# Antibody Fv substitutions against a Pseudomonadota toxin

The target is a toxin from Pseudomonadota, possibly a single domain of it.

Target sequence: MSYSLSKKAEEDIIAIYLEGASQFGTRQADHYHQKLEEAFRFLADNPEAARQRTELNPPVRVHPFKSHIILYTANEKGEVFIVRIRHGHEDWIK

Starting Fv, with heavy chain (HC) and light chain (LC) each numbered sequentially: VH: QVQLVQSGAEVKKPGASVKVSCKASGYTFTSYLLHWVRQAPGQGLEWIGYINPETGKPYYNQKFKNRVTMTRDTSTSTAYMELSRLRSEDTAVYYCARPLVSDYYTDKIEEIWGQGTTLTVSS VL: DIQMTQSPSSLSASVGDRVTITCKASQSVLSHVVSLLNWYQQKPGKAPKLLIYAASILKSGVPSRFSGSGSGTDFTLTISPVQAEDFATYYCQQTYDNPWTFGAGTKLELK

The predicted pose of the binder on its target:
Amino acid sequence: MSYSLSKKAEEDIIAIYLEGASQFGTRQADHYHQKLEEAFRFLADNPEAARQRTELNPPVRVHPFKSHIILYTANEKGEVFIVRIRHGHEDWIK
Amino acid sequence: QVQLVQSGAEVKKPGASVKVSCKASGYTFTSYLLHWVRQAPGQGLEWIGYINPETGKPYYNQKFKNRVTMTRDTSTSTAYMELSRLRSEDTAVYYCARPLVSDYYTDKIEEIWGQGTTLTVSS
Amino acid sequence: DIQMTQSPSSLSASVGDRVTITCKASQSVLSHVVSLLNWYQQKPGKAPKLLIYAASILKSGVPSRFSGSGSGTDFTLTISPVQAEDFATYYCQQTYDNPWTFGAGTKLELK
């Protein structure tokens, strides 16, 4: 199955990459990004790997990835839509 | 407030050395690479290299490799760049800069530059 | 080293004009998903100010009359319409590979 990215998710990916480059340099940022893409492909192949969090508004599926979380949806055809990639969800809890 | 504050202007003779300081505040100093860039009068920007403040390990532009030393003191959140065997063409404004980081919660991108340190090398 | 060739070296414009500045990298600066290309504005006696990162993303607080386009090796900064405060020198920069390199600059002057 394929996946698609929201506009905000694309921006999140760029911000994560630039943050990693600022912290660790470009080589490490490339590595982190490659692993992030692998996680997207995993979700595309396993759309229901994370349960739907119906307590959230709007309801989304939440998949942990290293120091981030991937927020996504899957439609009835199993098509995955990456909504956001956020650094932990402390703001969502606090 | 995030800022980088550099040491004051320097006047040096050819053959001497200079050490420029860059004090960071308002963020976790050890979390981000700190870059050094210079600009000769009337000319463009030239990258000198960076230091990883956590490890103290630098990466130098090959042009400066044998003349530049970058260090830091984590207890004072201060980075240093020393340039040796100065020549007149080393006359420039020297900047420290923290590259782009995202404020994840506000989605703002920030990049911080020091105010610059003017170095004049003349006989 | 990746050379950044900027053109023109200077140009004159009036308030209200559309201006275009180009930047060409000697090799691609496209990472897996983003071109690592920044645009800066610099006024005399001041540190450079970031306008655009990732080739086309406008930094927060920068007016929308600034826009960036391009990917890989060929990039464009557009200012439309030019305002009085836009007369300055503009630099492109790649951060794809060490050493980080800048274009030689484009000075935008009041006609």
């Amino acid at each position: 199955m394929s996946y698609s990215l929201s506009k905000k998710a694309e921006e999140d990916i760029i911000a994560i990459y630039l943050e990693g480059a600022s912290q660790f340099g470009t080589r490490q940022a490339d590595h982190y990004h490659q692993k992030l893409e692998e996680a997207f492909r995993f979700l595309a192949d396993n759309p229901e790997a994370a349960r739907q969090r119906t307590e959230l508004n709007p309801p989304v599926r939440v998949h942990p990835f290293k120091s981030h979380i991937i927020l996504y949806t899957a439609n009835e055809k199993g098509e995955v839509f990456i909504v956001r990639i956020r650094h932990g969800h402390e703001d969502w809890i606090k | 407030q995030v800022q980088l504050v550099q040491s004051g202007a320097e006047v040096k003779k050819p053959g001497a050395s200079v050490k420029v300081s860059c004090k960071a505040s308002g963020y976790t100093f050890t979390s981000y690479l700190l870059h050094w860039v210079r600009q000769a009068p009337g000319q463009g920007l030239e990258w000198i290299g960076y230091i990883n403040p956590e490890t103290g390990k630098p990466y130098y532009n090959q042009k400066f490799k044998n003349r530049v030393t970058m260090t830091r003191d984590t207890s004072t959140s201060t980075a240093y760049m020393e340039l040796s065997r100065l020549r007149s063409e080393d006359t420039a404004v020297y900047y420290c800069a923290r590259p782009l980081v995202s404020d994840y919660y506000t989605d703002k991108i920030e990049e911080i530059w020091g105010q610059g340190t003017t170095l004049t090398v003349s006989s | 080293d990746i050379q950044m060739t900027q053109s023109p070296s200077s140009l004159s414009a009036s308030v209200g004009d559309r201006v275009t500045i180009t930047c060409k990298a000697s090799q691609s600066v496209l990472s897996h998903v983003v071109s690592l290309l920044n645009w800066y504005q610099q006024k005399p006696g001041k540190a450079p100010k970031l306008l655009i990162y990732a080739a086309s993303i406008l930094k927060s607080g920068v007016p929308s009359r600034f826009s960036g386009s391009g990917s890989g090796t060929d990039f464009t900064l557009t200012i439309s319409p030019v305002q009085a405060e836009d007369f300055a020198t503009y630099y492109c920069q790649q951060t794809y590979d060490n050493p980080w390199t800048f274009g030689a600059g484009t000075k935008l002057e009041l006609k």

All structures and binding effects described here are computed predictions rather than experimental measurements.

## 1. HC S31A and LC V33I

Predicted affinity for the HC S31A, LC V33I variant stays about the same. HC position 31, in CDR-H1, only grazes target Gln23 as either serine or alanine. In CDR-L1, LC Val33 rests against target His33, whereas isoleucine leans on target Ile13. One packing contact seems to replace another, and the starting design remains the current lead.

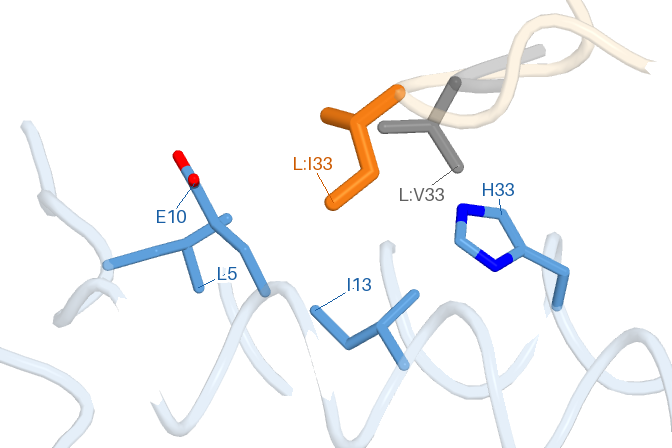
LC V33I near target Ile13 and His33, with the old side chain gray, the new one orange and target residues blue. The close-ups each come from a single predicted structure, whose polar contacts are dashed; the text counts only contacts that most of the models share.

## 2. HC L100Q and HC Y105F

Introducing HC L100Q and HC Y105F into CDR-H3 decreases predicted affinity. In the current lead, the HC Leu100 backbone hydrogen-bonds to target Ser22, and HC Tyr105 brushes target Arg86 and Asp91. The candidate cannot be placed reliably on the target, so neither the added polar amide nor the missing hydroxyl can be singled out.

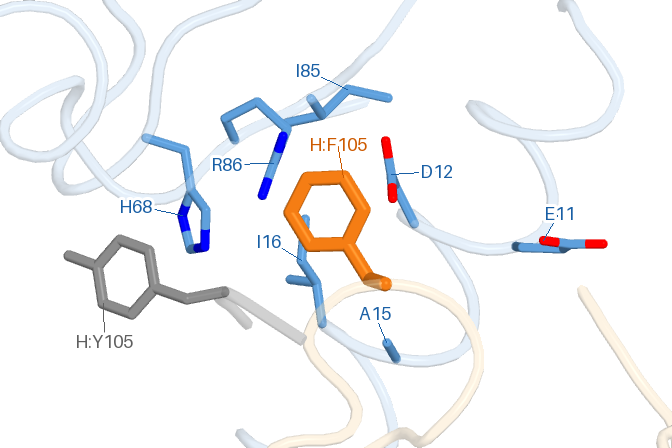
HC Y105F overlaid on the current lead's pose, near target Asp12, Ile85 and Arg86.

## 3. HC L33Y and LC V33T

The computed outcome of HC L33Y with LC V33T is a less stable complex. HC Leu33, in CDR-H1, lies against target Ser22 and shares a main-chain hydrogen bond with it, while LC Val33 contacts target His33. No dependable binding geometry emerges for the candidate. Tyrosine may crowd the first site, or threonine may be too polar for the second.

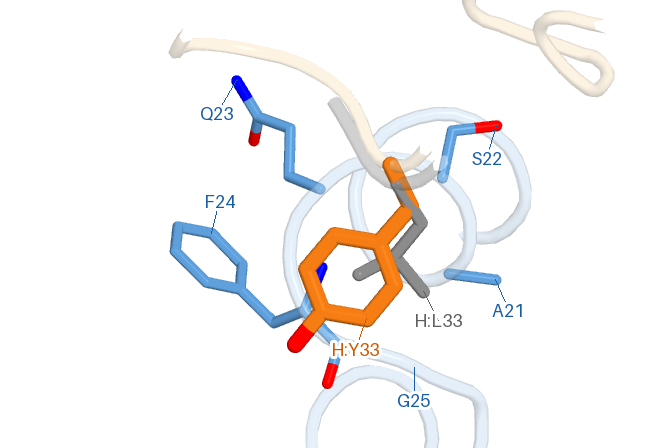
HC L33Y superimposed on the current lead's pose, beside target Ser22 and Gln23.

## 4. HC Y104L and LC L36V

HC Y104L with LC L36V is expected to make the Fv a looser binder than the current lead. HC Tyr104, in CDR-H3, lies along target Ile85, Arg86 and His87 and hydrogen-bonds to their backbone. LC Leu36, in CDR-L1, meets target Tyr17. Both replacements are smaller and could lose packing, but the candidate's placement is too uncertain to confirm this.

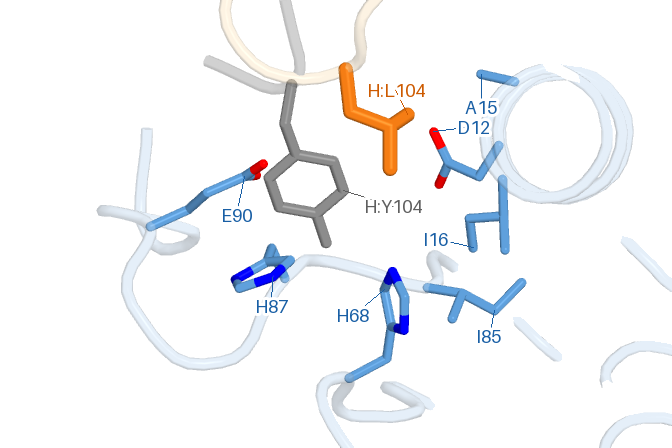
HC Y104L among target Ile16, Ile85 and His87.

## 5. LC V33K

When LC V33K is introduced, the modelled complex is weaker. Valine offers target His33 a compact nonpolar surface, and the lysine variant has no well-defined pose. This substitution is made alone, so the loss belongs to it. A long, charged side chain probably fits poorly beside target Ile13 and His33.

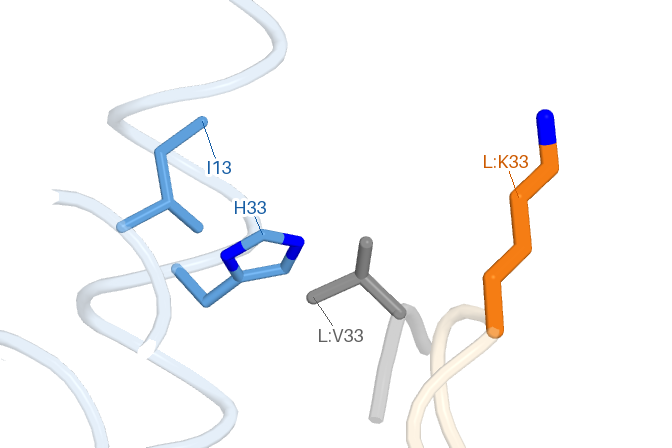
LC V33K laid over the current lead's pose, with target Ile13 and His33.

## 6. HC L33N

Predicted affinity for the HC L33N variant goes up sharply. Where leucine engages target Ser22, asparagine settles against target Gln23, hydrogen-bonding to it through its own backbone and reaching the Gln23 backbone with its side chain. A short amide plausibly suits the exposed main-chain groups at this helix end.

Elsewhere, HC Ile109 gains packing with target Ala15, LC Val34 with target Tyr17, and LC Trp100 with target Ser22, although HC Tyr32 loses its hydrogen bond to target Glu19. This candidate becomes the current lead.

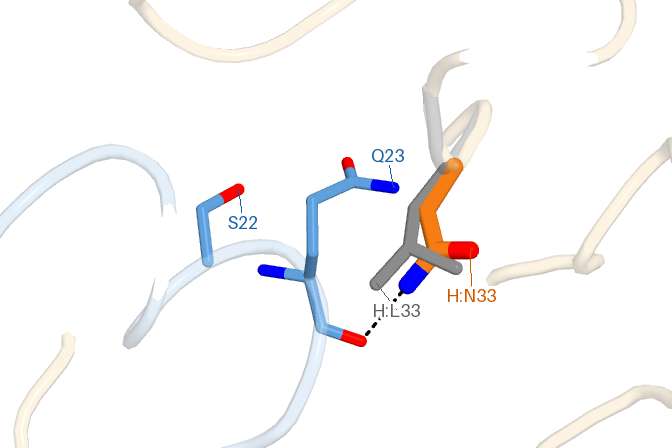
HC L33N beside target Ser22 and Gln23, with the previous binder overlaid on the new pose.

## 7. HC N33H

Introducing HC N33H lowers predicted affinity. Histidine keeps both the packing against target Gln23 and the hydrogen bond from its own backbone, but the side-chain bond to the Gln23 backbone disappears. The ring apparently cannot place a polar group where asparagine does.

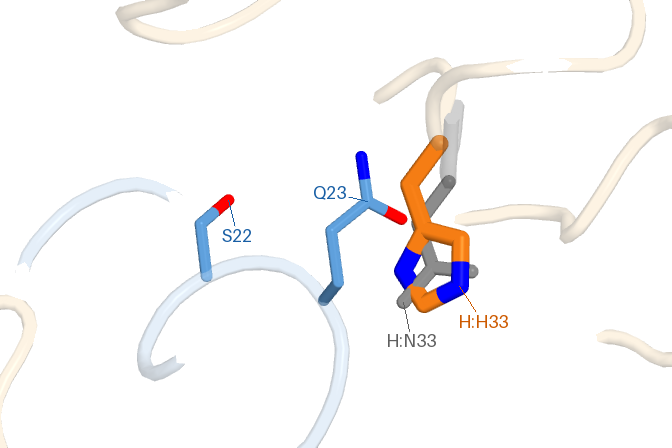
HC N33H with target Ser22 and Gln23.

## 8. HC N33K

The predicted outcome of HC N33K is a destabilized complex. Lysine still lies against target Gln23 and hydrogen-bonds to the backbone of target Ser22 and Gln23. However, the bond from its own backbone is lost, as is LC Trp100 packing against target Ser22. Reaching the target backbone seems insufficient when a longer side chain disturbs the surrounding fit.

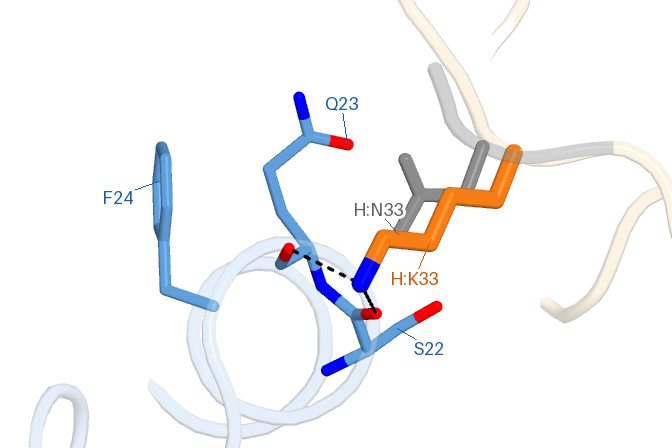
HC N33K near target Ser22, Gln23 and Phe24.

## 9. HC S102G and HC Y104F

HC S102G with HC Y104F is predicted to give a looser binder than the current lead. HC position 102 only skims the target before and after. HC Tyr104 has a backbone hydrogen bond to target Arg86, which fades to a marginal contact with phenylalanine. A new backbone bond from LC Tyr96 to target Thr26 does not compensate. Extra CDR-H3 flexibility from glycine or the missing tyrosine hydroxyl could be responsible.

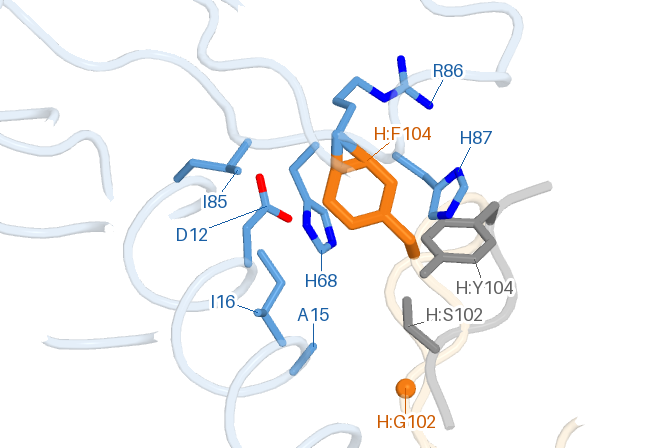
HC Y104F and HC S102G near target Ala15, Ile85, Arg86 and His87.

## 10. HC V101N and LC V33W

When HC V101N and LC V33W are introduced, the predicted complex is far weaker. In the current lead, HC Val101 of CDR-H3 contacts target Glu19, and LC Val33 nestles against target Tyr17 and His33. The candidate lacks a trustworthy pose. Tryptophan may be too bulky for its site, though the polar asparagine could also contribute.

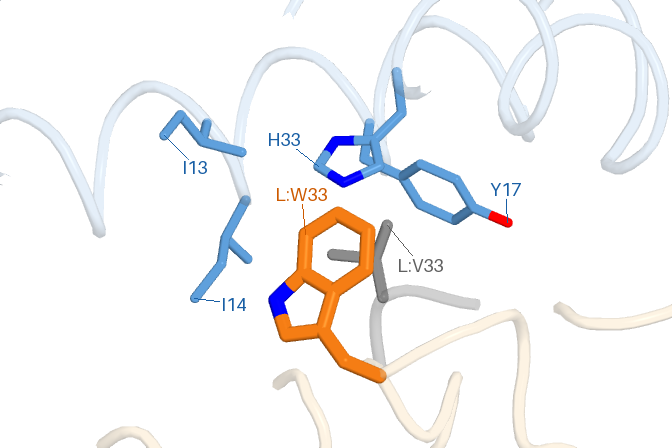
LC V33W among target Ile13, Ile14, Tyr17 and His33.

## 11. LC S31M and LC V33H

Predicted affinity for the LC S31M, LC V33H variant drops steeply. LC Ser31 touches and hydrogen-bonds to target Tyr17, which LC Val33 also contacts. Methionine removes the hydroxyl and adds bulk, while histidine puts a polar ring in valine's place. Crowding of CDR-L1 is plausible, but the candidate's contacts cannot be assigned with confidence.

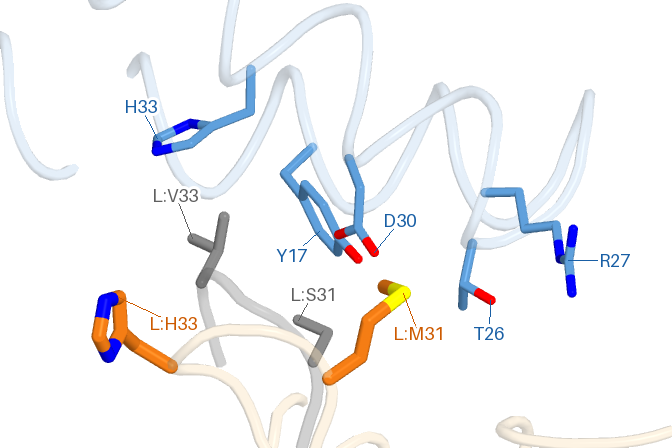
LC V33H and LC S31M overlaid on the current lead's pose, near target Tyr17, Asp30 and His33.

## 12. HC N33S and HC L100I

Introducing HC N33S and HC L100I reduces computed affinity. Serine stays against target Gln23 but trades asparagine's hydrogen bonds there for bonding to target Ser22. HC position 100 contacts target Leu18 as either isomer. HC Tyr50 gains a bond to the target Gln23 backbone, while HC Ile109 loses its packing with target Ala15. Serine may be too short to replace asparagine, although its effect is not isolated.

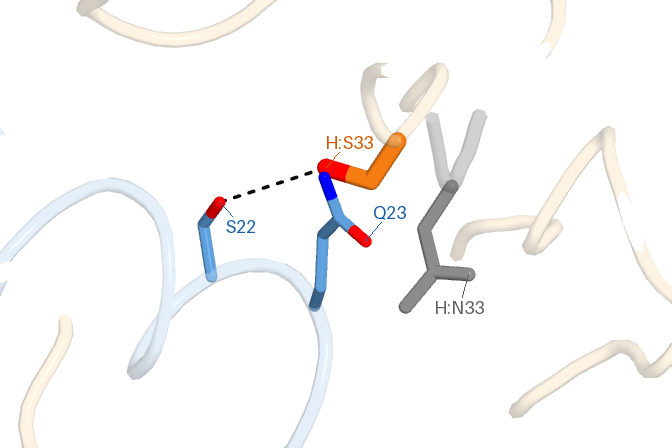
HC N33S next to target Ser22 and Gln23.

## 13. HC I109L and LC L30S

The modelled outcome of HC I109L with LC L30S is a more stable complex. HC position 109, in CDR-H3, sits against target Ala15 before and after, and LC position 30, in CDR-L1, has no persistent target contact in either form. New hydrogen bonds join HC Tyr104 to the target Asp91 backbone and the LC Tyr96 backbone to target Thr26. Either substitution might help indirectly by adjusting a loop. Both are carried into the current lead.

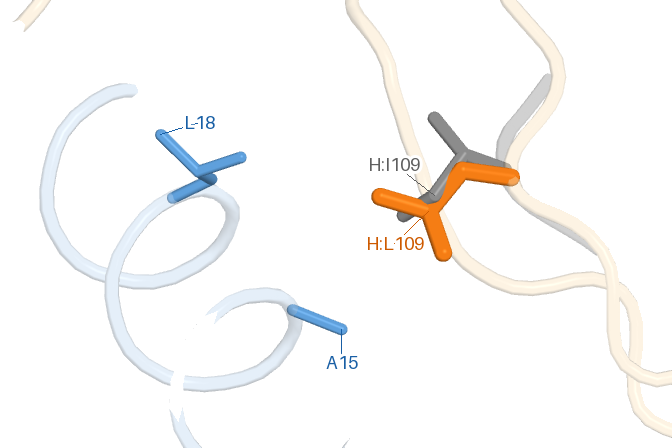
HC I109L with target Ala15 and Leu18.

## 14. HC K57N and HC K108T

HC K57N with HC K108T is expected to make the binder neither tighter nor looser. These CDR-H2 and CDR-H3 positions make no lasting target contact with or without their positive charges. Elsewhere, HC Asn33 and HC Ser102 gain hydrogen bonds to target Gln23 and Glu19, while HC Ser31 and LC Tyr96 lose theirs to target Gln23 and Thr26. The shifts may offset each other, and the current lead stands.

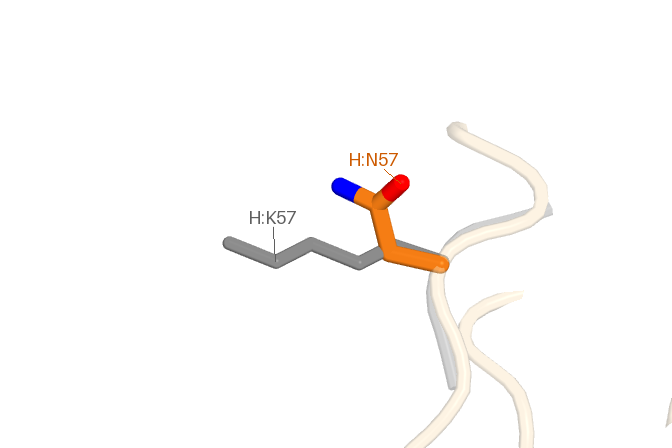
HC K57N, with no target residue close enough to draw.

## 15. LC S31G and LC H32R

When LC S31G and LC H32R are introduced, the predicted complex is tighter. Glycine gives up serine's hydrogen bond to target Tyr17. LC His32 has no steady contact in the current lead, whereas arginine lies along target Asp30, His33 and Gln34, hydrogen-bonds to that histidine and forms a salt bridge with target Glu37. Its backbone also bonds to target Tyr17 and Asp30.

LC Val33 adds packing with target Ile14, and LC Leu36 with target Ala21 and Thr26. Glycine may let CDR-L1 settle against the helices, but the two effects cannot be separated. This candidate becomes the current lead.

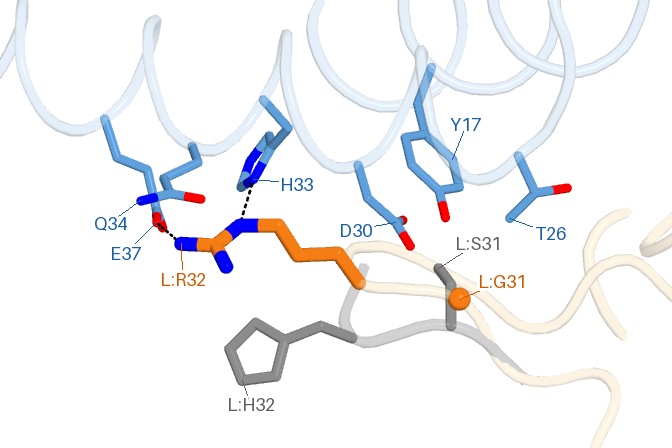
LC H32R and LC S31G near target Tyr17, Asp30, His33, Gln34 and Glu37.

## 16. HC Y105D and LC R32F

Predicted affinity for the HC Y105D, LC R32F variant holds roughly level. Aspartate loses only a glancing contact with target Lys94. Phenylalanine forfeits arginine's salt bridge and side-chain hydrogen bond, yet keeps the backbone bonds and covers target Asp30, His33, Gln34 and Glu37. Added packing of HC Val101 with target Glu19 and LC Val33 with target Ile13 may help compensate. Neither substitution is kept.

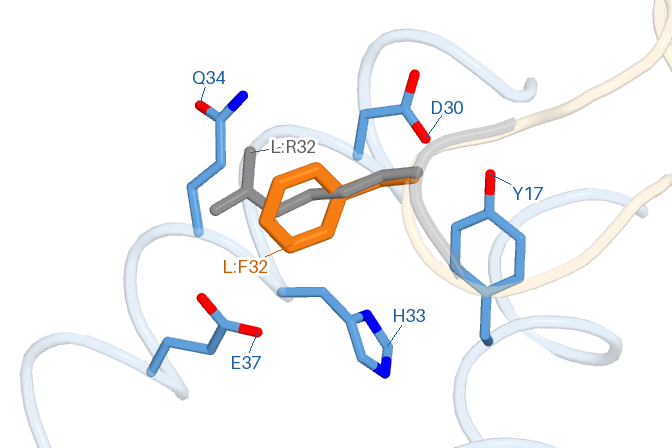
LC R32F alongside target Tyr17, Asp30, His33, Gln34 and Glu37.

## 17. LC T95R

Introducing LC T95R leaves predicted affinity essentially unchanged. This CDR-L3 position scarcely reaches target Thr26 with either side chain. The backbones of HC Ser102 and HC Tyr104 gain bonds to target Glu19 and Arg86, but HC Ser31 loses its bond to target Gln23, and HC Asp107 approaches the like-charged target Asp12. These changes appear to balance, and the current lead is retained.

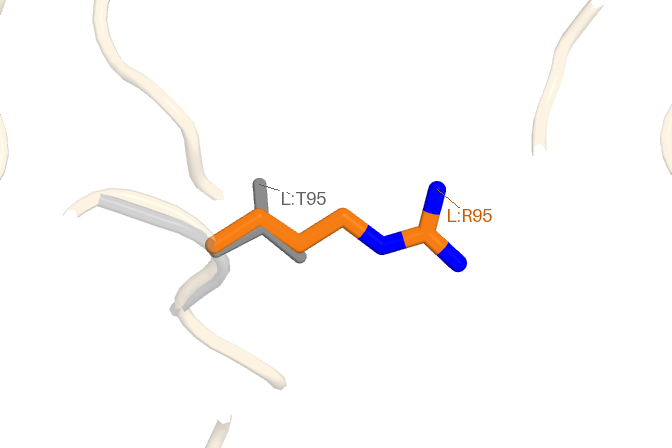
LC T95R, with no target residue near enough to show.

## 18. LC R32L

The computed outcome of LC R32L is a complex of about equal stability. Leucine preserves the backbone bonds to target Tyr17 and Asp30 and the packing along target Asp30, His33 and Gln34. The salt bridge to target Glu37 and hydrogen bond to target His33 vanish without evident cost, suggesting that packing and backbone placement matter more here than charge. Arginine stays in the current lead.

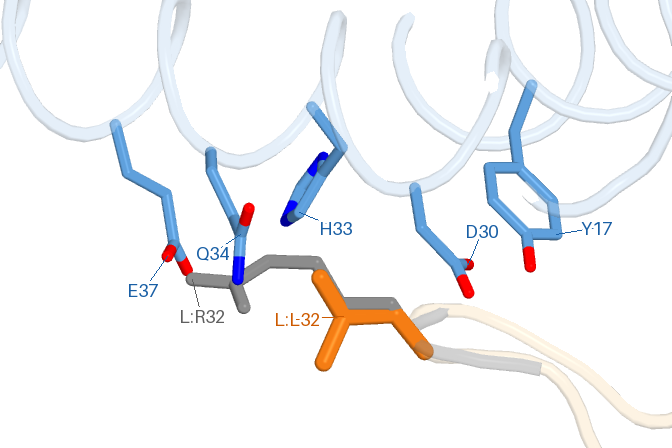
LC R32L beside target Tyr17, Asp30, His33, Gln34 and Glu37.

## Final design and target preferences

Candidate 15 is the best design overall, with far better predicted binding than the start and a confidently modelled interface. It carries HC L33N, HC I109L, LC L30S, LC S31G and LC H32R.

Final sequence: VH: QVQLVQSGAEVKKPGASVKVSCKASGYTFTSYNLHWVRQAPGQGLEWIGYINPETGKPYYNQKFKNRVTMTRDTSTSTAYMELSRLRSEDTAVYYCARPLVSDYYTDKLEEIWGQGTTLTVSS VL: DIQMTQSPSSLSASVGDRVTITCKASQSVSGRVVSLLNWYQQKPGKAPKLLIYAASILKSGVPSRFSGSGSGTDFTLTISPVQAEDFATYYCQQTYDNPWTFGAGTKLELK

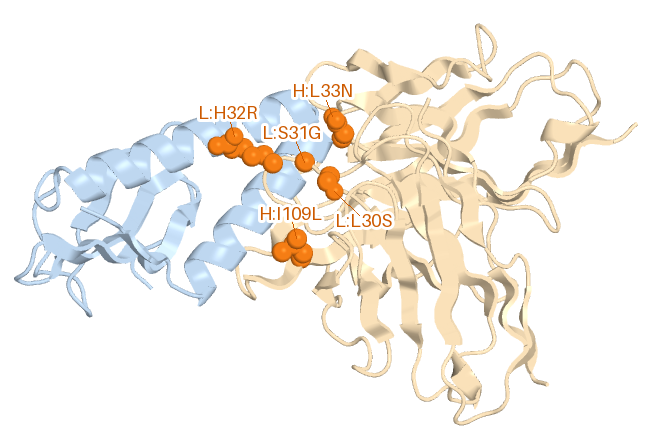
The whole final complex, with the target pale blue, the binder pale orange and side chains that differ from the start as orange spheres.

The predictions most clearly favor a short amide at HC position 33, where asparagine bonds to the backbone of target Ser22 and Gln23, flanked by HC Tyr32, HC Pro99 and LC Trp100. Leucine, histidine and lysine each fare worse there, as do pairs containing tyrosine or serine.

Against target Ile14, Tyr17 and His33, they favor aliphatic side chains, supplied by LC Val33, Val34 and Leu36. LC position 33 tolerates isoleucine but disfavors lysine, and pairs placing threonine or especially tryptophan or histidine there also lose ground. Next to LC Gly31, LC position 32 accepts arginine, phenylalanine or leucine, all of which lie along the target helix and preserve the backbone hydrogen bonds.

In CDR-H3, the favored design sets the acidic HC Asp107 against target Lys8, Arg84 and Arg86, HC Leu109 against target Ala15, and HC Tyr104 against target Glu90 and Asp91. On the evidence of paired substitutions only, the predictions favor keeping that tyrosine and avoiding polar replacements for HC Leu100 and HC Val101.